Substitutions in a nanobody modelled against zebrafish WDR83

The binder covers a surface of strands and loops on WD repeat domain-containing protein 83 (wdr83) from Danio rerio, where acidic, basic and nonpolar side chains are interspersed. It is a nanobody (VHH) of 123 residues. Nothing here is measured, as all structures and outcomes are computed predictions.

Target sequence: MAFPQPRPQAPQLPQHLWRTVDCQQGAVRAVRFNADGNYLLTCGSDKSLKLWSVSRGTLLKTYSGHGYEVLDADGSYDNSQLCSCSSDKTVILWDVASGQVTRKLRGHAGKVNCVQFNEEATVMLSGSIDGTVRCWDTRSRRMEPIQILDESQDGISSLKVSEHELLTGSVDGRVRRYDLRMGQLQVDYIGSPITCVCFSRDGQCTLSSSLDSTVRLLDKSTGEMLGEYSGHVNKGYKLDCCLTDKDTHVLSCSEDGHVYYWDLVEGSLTLKLPVGKAVVQSLSFHPTEPRLLTSMEGRVQVWGAEPEDAAENES

Starting binder sequence: QVQLVETGGGLVQPGGSLRLSCTASGFAFYMYWMSWVRQAPGKGLEWLSGISSGGYFTYYADSVKGRFTISRDNAKNTLYLQMNSLQPDDTAVYFCARLPDDWYLPYGSFDYWGQGTQVTVSS

This is the structural model for those sequences.
């Protein structure tokens, strides 16, 4: 008697172009999903931040207030607020609906490379080439940071917040993990300027990219290197890396116009996704689905796991 | 106003050593990658060496690797180039150059230059 074949849980990789968005923002320095993955943010070299519908590919709002390029942005969990950071040395908190600047926070001595809300959106964290991470209270009218982290010996390139932990990457070749409740700091030496950091989805690993064209996966608790991924080009740009929605693959941007995918466990190259003929500067992976955003020059592309979704467009 | 002022050039015999200094003002020196570049008589610009903003990573052209050492003192806003085993083809005007704060490697465009200091290597 033949049994029905079990439904496989095959890894789903976003490799099929669903949509191209011409942002008209100059170069798009960063592209980010919002918390629920239904909207995307684009950070323009033209000094603008834009919010888009992912499914429709339509512009919803433009946020103007930065004096120079916007380098990173994040949306609050409830979609009520945005934060952004810029070469103008400021962090801006925005009201999403009105488009108004709620606060423009000064204090960093150089361009601000990265910004993120904590989960509750009670704090914004920003990292700058001045070597500091600054923590800002979103609910206070105070213009001073509530905390300054100055352990880094060189600029901060990337930061990520998960629950009570802060992960930072620095040009000094170190990844730092702060336990904000216990006041503890752990340092992992990579040995090349760090361009991007992130947590694995299960919270057990950290991922870092660096200017030696190598992405590294480390065990969070021991600092042991679990994986090393190369073959891409990362020599002079702050490029993004990430893990897939189910922690099956490692991704990296590349200066050769591709996004590289490696099997997390085997370390073998699975896919070399052609995005274009210029530097792929930024990527963002959907929180829960196999969907990817890429930016290259002024163009953002949405990639999915299925070849097309014509049924959604026609109904 | 950004200023870069090179000093320490001069005449030296083949096999000799020289140390160049570049004093920076008008910007936050510690946040910028810096380079040394030279121009020999009748020739184009040649990149020699670069250093990361914190000084942790250094880079060298093959023509000077092993002979030249770049360093910086961020407290004094000063960039250095130690040049050993100098030969006549090292004769040039030496410039201190600032990389833009966009994370360029030493081969990128420079946004500010010093006036240069002459180095002459002859017997």
């Amino acid at each position: 008697m033949a049994f029905p074949q079990p439904r496989p849980q095959a890894p789903q990789l976003p490799q099929h172009l669903w949509r191209t968005v011409d942002c008209q923002q100059g170069a798009v320095r960063a592209v980010r999903f919002n918390a629920d993955g239904n909207y995307l943010l684009t950070c323009g070299s033209d000094k603008s931040l834009k919010l888009w519908s992912v499914s429709r590919g339509t512009l919803l709002k433009t946020y103007s207030g930065h004096g120079y390029e916007v380098l990173d942005a994040d949306g609050s969990y409830d979609n009520s607020q945005l934060c952004s950071c810029s070469s103008d040395k400021t962090v801006i908190l925005w009201d999403v609906a009105s488009g108004q600047v709620t606060r423009k926070l000064r204090g960093h001595a150089g361009k601000v490379n990265c910004v993120q809300f904590n989960e509750e959106a009670t704090v914004m964290l920003s990292g700058s080439i001045d070597g500091t991470v600054r923590c800002w209270d979103t609910r206070s009218r105070r213009m001073e940071p509530i905390q300054i982290l100055d352990e880094s010996q060189d600029g901060i390139s990337s930061l990520k917040v998960s629950e009570h932990e802060l992960l930072t990457g620095s040009v000094d070749g170190r990844v730092r993990r702060y336990d904000l409740r216990m006041g503890q700091l752990q340092v992992d030496y990579i040995g090349s300027p760090i361009t991007c950091v992130c947590f694995s989805r299960d919270g057990q690993c950290t991922l870092s990219s660096s200017l030696d064209s190598t992405v590294r996966l480390l065990d969070k608790s021991t600092g042991e290197m679990l994986g090393e991924y190369s073959g891409h080009v990362n020599k002079g740009y702050k490029l993004d890396c990430c893990l897939t929605d189910k922690d099956t693959h490692v991704l990296s941007c590349s200066e050769d116009g591709h996004v590289y995918y490696w099997d997390l466990v085997e370390g073998s190259l699975t896919l070399k996704l052609p995005v274009g003929k210029a530097v792929v500067q930024s990527l963002s992976f959907h929180p829960t689905e196999p969907r990817l955003l890429t930016s290259m020059e002024g163009r953002v592309q949405v990639w999915g796991a299925e070849p097309e979704d014509a049924a959604e467009n026609e109904s | 106003q950004v200023q870069l002022v090179e000093t320490g050039g001069g005449l030296v015999q083949p096999g000799g050593s020289l140390r160049l200094s570049c004093t920076a003002s008008g910007f936050a020196f510690y946040m910028y990658w810096m380079s040394w570049v030279r121009q020999a008589p009748g020739k184009g610009l040649e990149w020699l060496s670069g250093i990361s903003s914190g000084g942790y990573f250094t880079y060298y052209a093959d023509s000077v690797k092993g002979r030249f050492t770049i360093s910086r003192d961020n407290a004094k806003n000063t960039l250095y180039l130690q040049m050993n085993s100098l030969q006549p083809d090292d004769t040039a005007v030496y410039f201190c150059a600032r990389l833009p704060d966009d994370w360029y490697l030493p081969y990128g465009s420079f946004d500010y230059w010093g006036q240069g200091t002459q180095v002459t290597v002859s017997s």

Numbering runs sequentially along each chain and follows no antibody scheme. In the starting model, all three of the binder's complementarity-determining regions (CDRs) meet the target. CDR1 lies against target A109, G110 and V171, CDR2 hydrogen-bonds to target Q153 and D154, and CDR3 reaches from target K111 to G236. Each mutant is made from, and compared with, the best design so far, called the parent sequence.

The first mutant combines F57H and L105S. Binder F57, in CDR2, rests against target D172, G173, G191, S192 and P193, while binder L105, in CDR3, contacts target K235 and G236. Where these substitutions are made, predicted affinity slips, and neither is kept. The mutant cannot be placed reliably on the target, so its contacts are unknown. Both changes replace nonpolar surface with polar groups, which may weaken packing, but their effects cannot be separated.

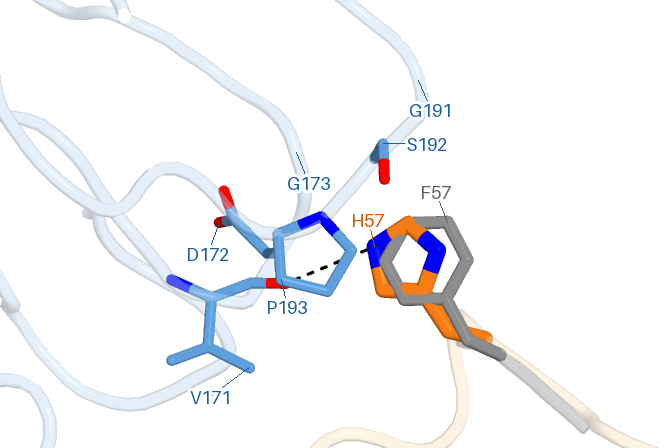
F57H is shown with the old side chain in gray, the new one in orange, and target residues, including D172, S192 and P193, in blue. In every panel, a dashed line is a polar contact in that particular model; only those that persist from model to model count as bonds in the text.

Y104Q replaces a CDR3 tyrosine that only grazes target G236. With this substitution, modelled binding holds steady, and the parent sequence is retained. Binder Q104 forms a backbone-to-backbone hydrogen bond with target G236 and also hydrogen-bonds to target Y237. Nearby, binder D101 trades its packing and backbone hydrogen bond with target K111 for a salt bridge. The gains and losses plausibly cancel.

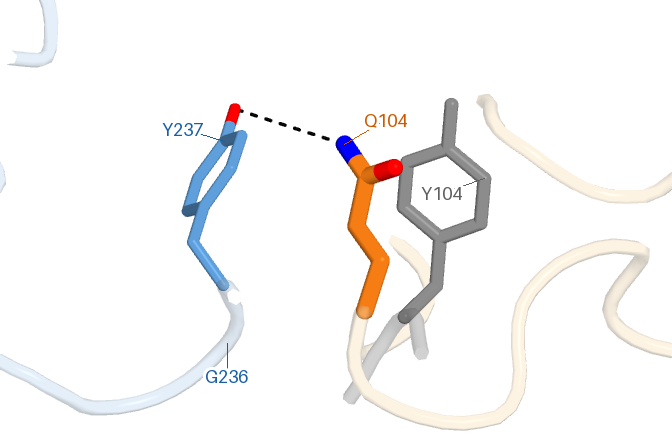
Y104Q is shown with target G236 and Y237.

W33Y and W103S are made together. Binder W33, in CDR1, touches target V171 and P193, and binder W103, in CDR3, touches target S157 and V171. According to the structural model, the pair decreases binding to the target, and it is set aside. No dependable arrangement of the complex emerges. Shrinking both tryptophans around target V171 probably removes hydrophobic contact, although this mutant alone cannot show which matters more.

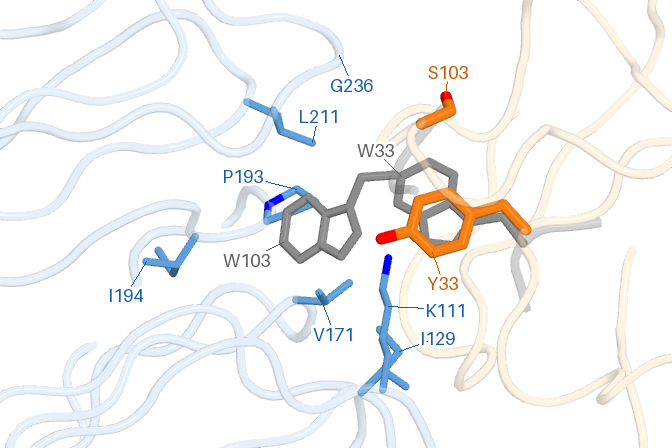
W33Y and W103S are shown with target residues including I129, V171, P193 and L211.

Another mutant pairs A28T with F57Y. Binder A28, in CDR1, has no consistent contact with the target, whereas binder F57 lies on target D172, G173 and G191 to P193. Versus the parent sequence, this mutant is predicted to bind far better, and both substitutions are carried forward. Binder T28 still lacks a consistent partner, while Y57 sits against target P193 and L211. Binder S52 and the backbone of binder G55 gain hydrogen bonds to target D154, and binder S53 meets target I129, although binder W33 leaves target P193. A better-seated CDR2 is a reasonable explanation, but neither substitution is tested alone, so the credit belongs to the pair.

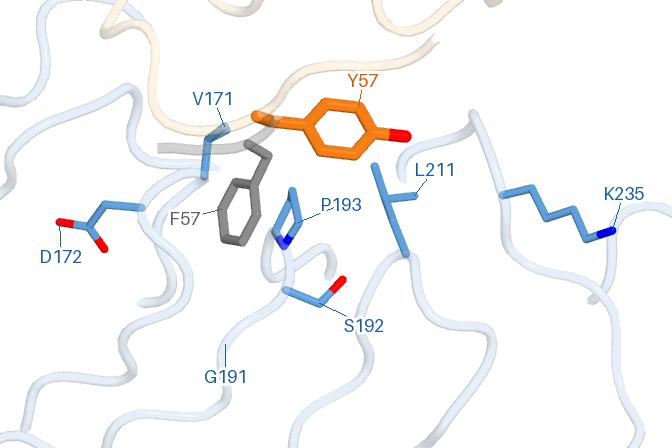
F57Y is shown with target residues including D172, P193 and L211.

Y30F removes the hydroxyl from a CDR1 tyrosine in marginal contact with target A109. Relative to the parent sequence, it seems to leave predicted complex formation unaffected, and it is not adopted. Binder F30 makes no persistent contact. Elsewhere, binder W33 takes over from S53 against target I129, and binder Y56 loses its hydrogen bond to target Q153. The hydroxyl at this peripheral position appears to contribute little.

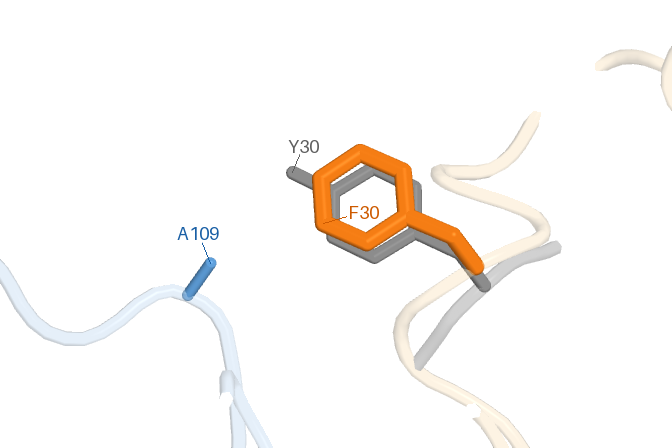
Y30F is shown with target A109.

W33A reduces the CDR1 tryptophan, which leans on target V171, to a methyl group. Where this substitution is made, the binder's computed affinity falls sharply, and W33 is retained. The bound position becomes too uncertain for contacts to be assigned. Alanine is probably too small to cover the nonpolar target surface here, and the ring may also support the neighboring binder loops.

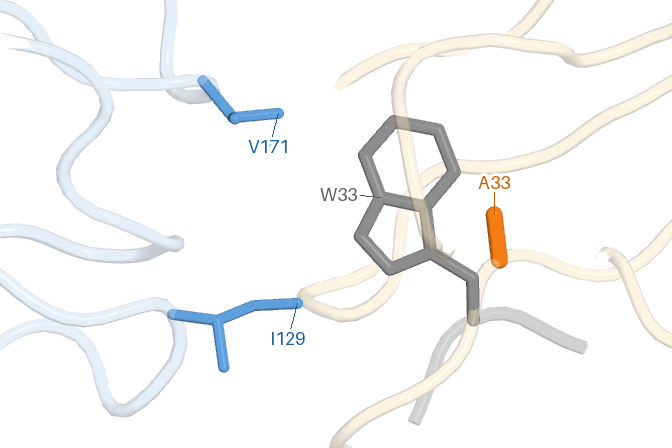
W33A is shown with target I129 and V171.

Y30R puts a positively charged side chain in place of the tyrosine that brushes target A109. Binding to the target rises, per the model, and the mutant becomes the parent sequence. Binder R30 touches target A109 just as lightly. In CDR3, binder Y104 gains contact with target K238 but loses a hydrogen bond to target R29, and binder D101 loses a salt bridge to target K111. These contacts do not explain the gain. Longer-range attraction to acidic target residues such as D130 is one possibility.

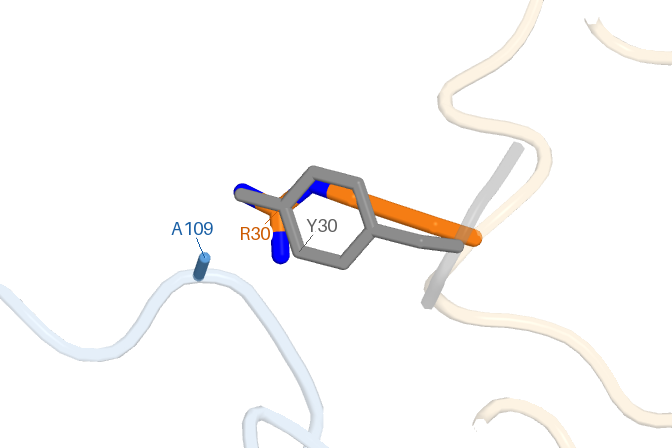
Y30R is shown with target A109.

D102E lengthens an acidic CDR3 side chain by one methylene group. In the current parent sequence, binder D102 forms a salt bridge with target R29 but also lies near the like charge of target E69. According to the structural model, the substitution increases binding, and it is carried forward. Binder E102 pairs with target K111, and binder D101 takes over the bridge to target R29, while binder Y104 loses contact with target K238. The extra reach seems to let the two adjacent acids each engage a separate basic residue.

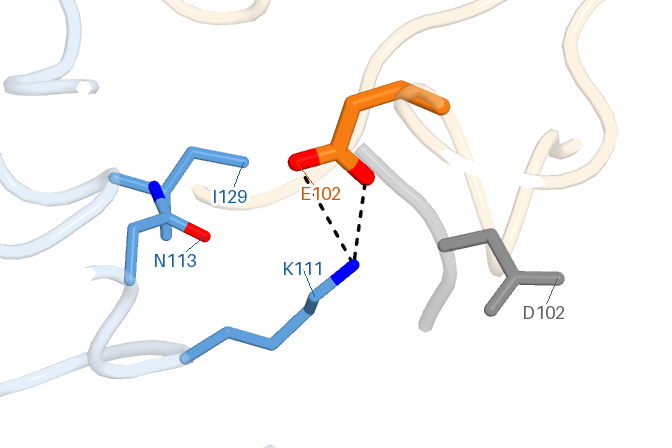
D102E is shown with target K111, N113 and I129, with the old binder superimposed on the new pose.

E102L exchanges that glutamate, now paired with target K111, for a nonpolar residue. Versus the parent sequence, the mutant is expected to bind far worse, so E102 stays. Binder L102 rests against target K111 but cannot balance its charge. Binder D101 gains a salt bridge to that lysine, yet binder P100 loses its backbone hydrogen bond to it, and binder W103 loses contact with target V171 and T195. The glutamate therefore probably helps to position CDR3 as well as supplying a charge.

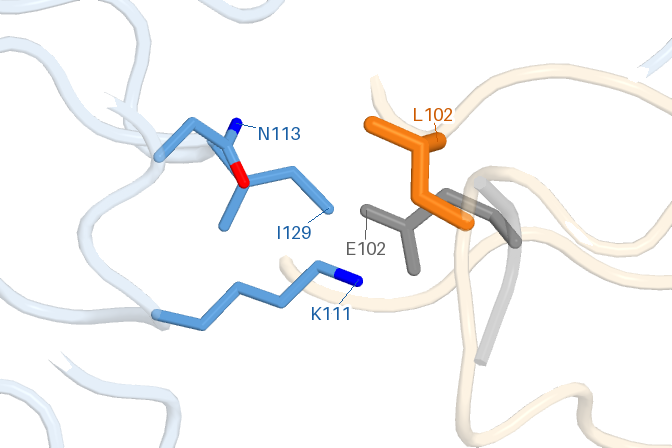
E102L is shown with target K111, N113 and I129.

M31N introduces an amide in CDR1, where the methionine lies against target A109, G110 and D130. Relative to the parent sequence, it seems to strongly disfavor complex formation in the model, and it is not kept. Binder N31 hydrogen-bonds to the backbone of target A109 and contacts target G110 and I129. Farther away, binder W103 loses its backbone hydrogen bond with target K238, and binder Y104 leaves target L71. The new bonding may not repay the cost of stripping water from an amide, and the CDR3 losses may add to the penalty.

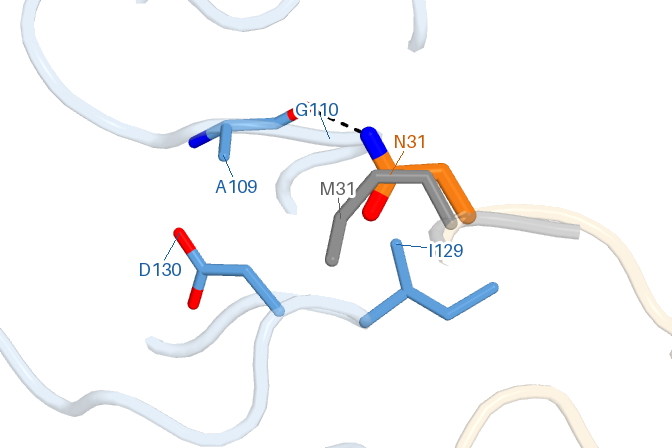
M31N is shown with target A109, G110, I129 and D130.

M31V replaces the same methionine, on target A109, G110 and D130, with a short, branched, nonpolar residue. Where this substitution is made, predicted affinity is preserved, and the parent sequence is unchanged. Binder V31 keeps those contacts and adds target I129, while binder W103 loses contact with target S157 and its backbone bond with target K238. Methionine's length appears dispensable. Because that backbone bond is lost here without a net penalty, its loss alone is unlikely to explain the asparagine result.

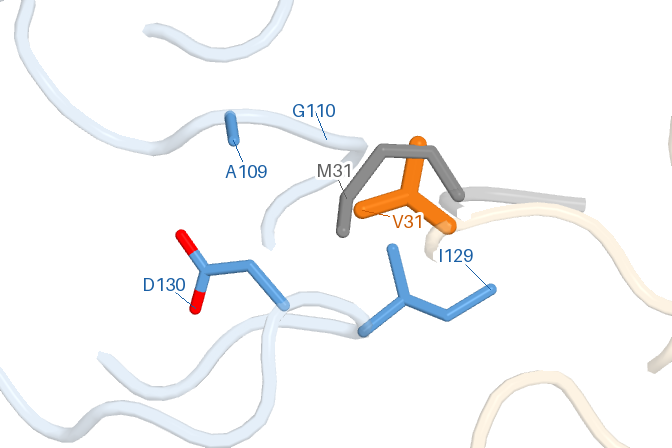
M31V is shown with target A109, G110, I129 and D130.

M31T offers a valine-like shape with a hydroxyl, again where methionine meets target A109, G110 and D130. With this substitution, modelled binding rises slightly, and T31 enters the parent sequence. Threonine touches the same target residues as methionine, and binder Y107 loses a hydrogen bond to the backbone of target K235, so the contacts do not account for the small gain. Threonine may suit this partly polar patch by keeping a methyl group for packing, which asparagine lacks.

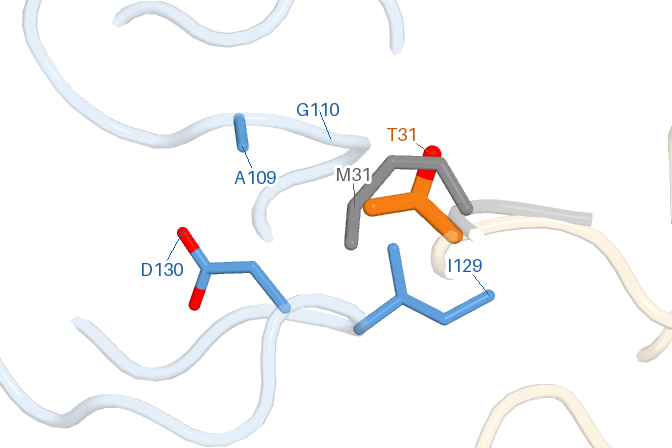
M31T is shown with target A109, G110, I129 and D130.

W103E places an acid in CDR3 where the tryptophan contacts target S157, V171, T195, L211, Y237 and K238, and shares a backbone hydrogen bond with that lysine. According to the structural model, the substitution greatly decreases binding, and W103 is retained. Binder E103 touches only target Y237, and the nanobody shifts on the target. Binder Y57 leaves target L211, and binder D101 loses its salt bridge with target R29. A smaller, charged side chain presumably cannot fill this substantially nonpolar site.

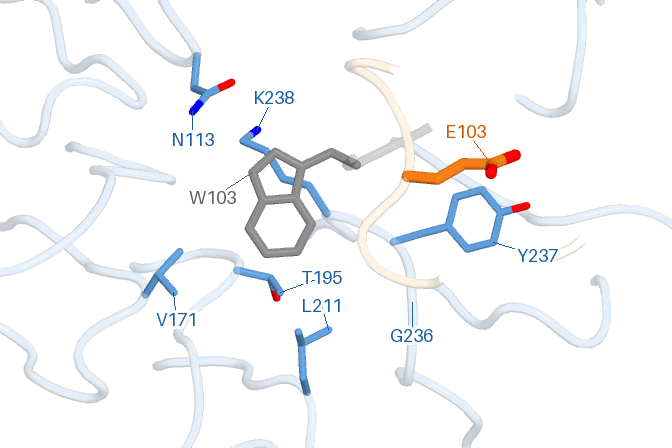
W103E is shown with target residues including V171, T195, L211, Y237 and K238.

W33Y, now made alone, changes the CDR1 ring that rests on target V171. Versus the parent sequence, the mutant is predicted to bind about equally well, and it is not adopted. Binder Y33 contacts target I129 instead, and binder Y56 gains hydrogen bonds to target R174 and the backbone of target D172. Taken with W33A, this suggests that the position needs bulk that either aromatic residue can supply. It also points to W103S as the likelier cause of the loss when it was paired with W33Y, although the parent sequence has changed since then.

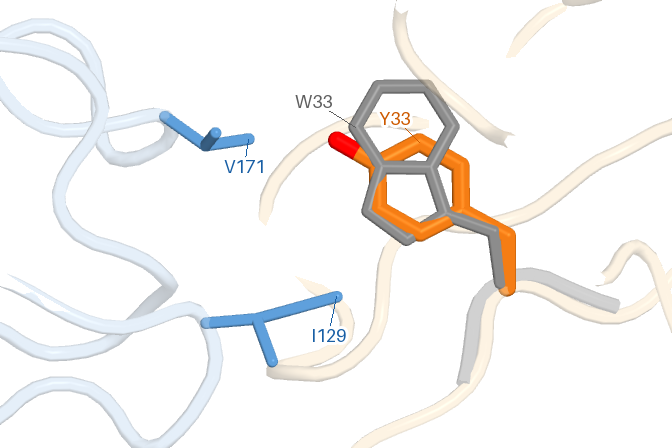
W33Y is shown with target I129 and V171.

The best design overall carries A28T, Y30R, M31T, F57Y and D102E. It is predicted to bind far better than the starting sequence, and its interface is modelled with confidence.

Final binder sequence: QVQLVETGGGLVQPGGSLRLSCTASGFTFRTYWMSWVRQAPGKGLEWLSGISSGGYYTYYADSVKGRFTISRDNAKNTLYLQMNSLQPDDTAVYFCARLPDEWYLPYGSFDYWGQGTQVTVSS

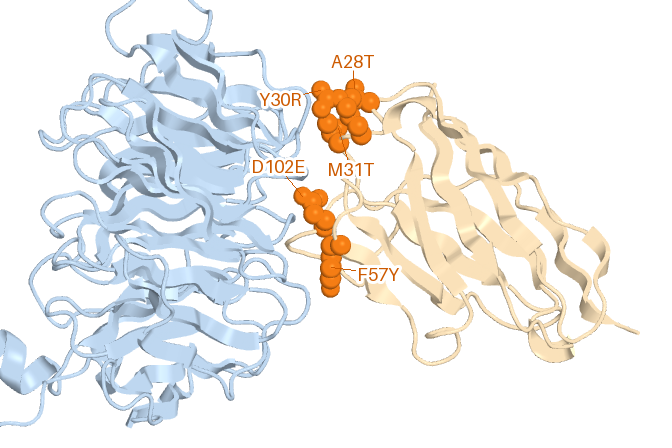
The whole final complex is shown with the target in pale blue, the binder in pale orange, and the side chains that differ from the start as orange spheres.

Against this target, the predictions favor aromatic binder residues over the surface formed by target V171, P193 and L211. These are tryptophan at position 103, tryptophan or tyrosine at 33, and tyrosine at 57, whose benefit is seen only alongside threonine at 28. They also favor glutamate at binder position 102 to reach target K111, with binder D101 paired to target R29. Binder residues 52 to 56 hydrogen-bond to target D154 in the final model, although these positions are not varied.

In CDR1, the predictions prefer arginine to tyrosine or phenylalanine at position 30, and narrowly prefer threonine at 31, where methionine and valine are also tolerated. They argue against alanine at binder position 33, asparagine at 31, leucine at 102, the combination of histidine at 57 with serine at 105, and an acidic or, probably, a small polar residue at 103.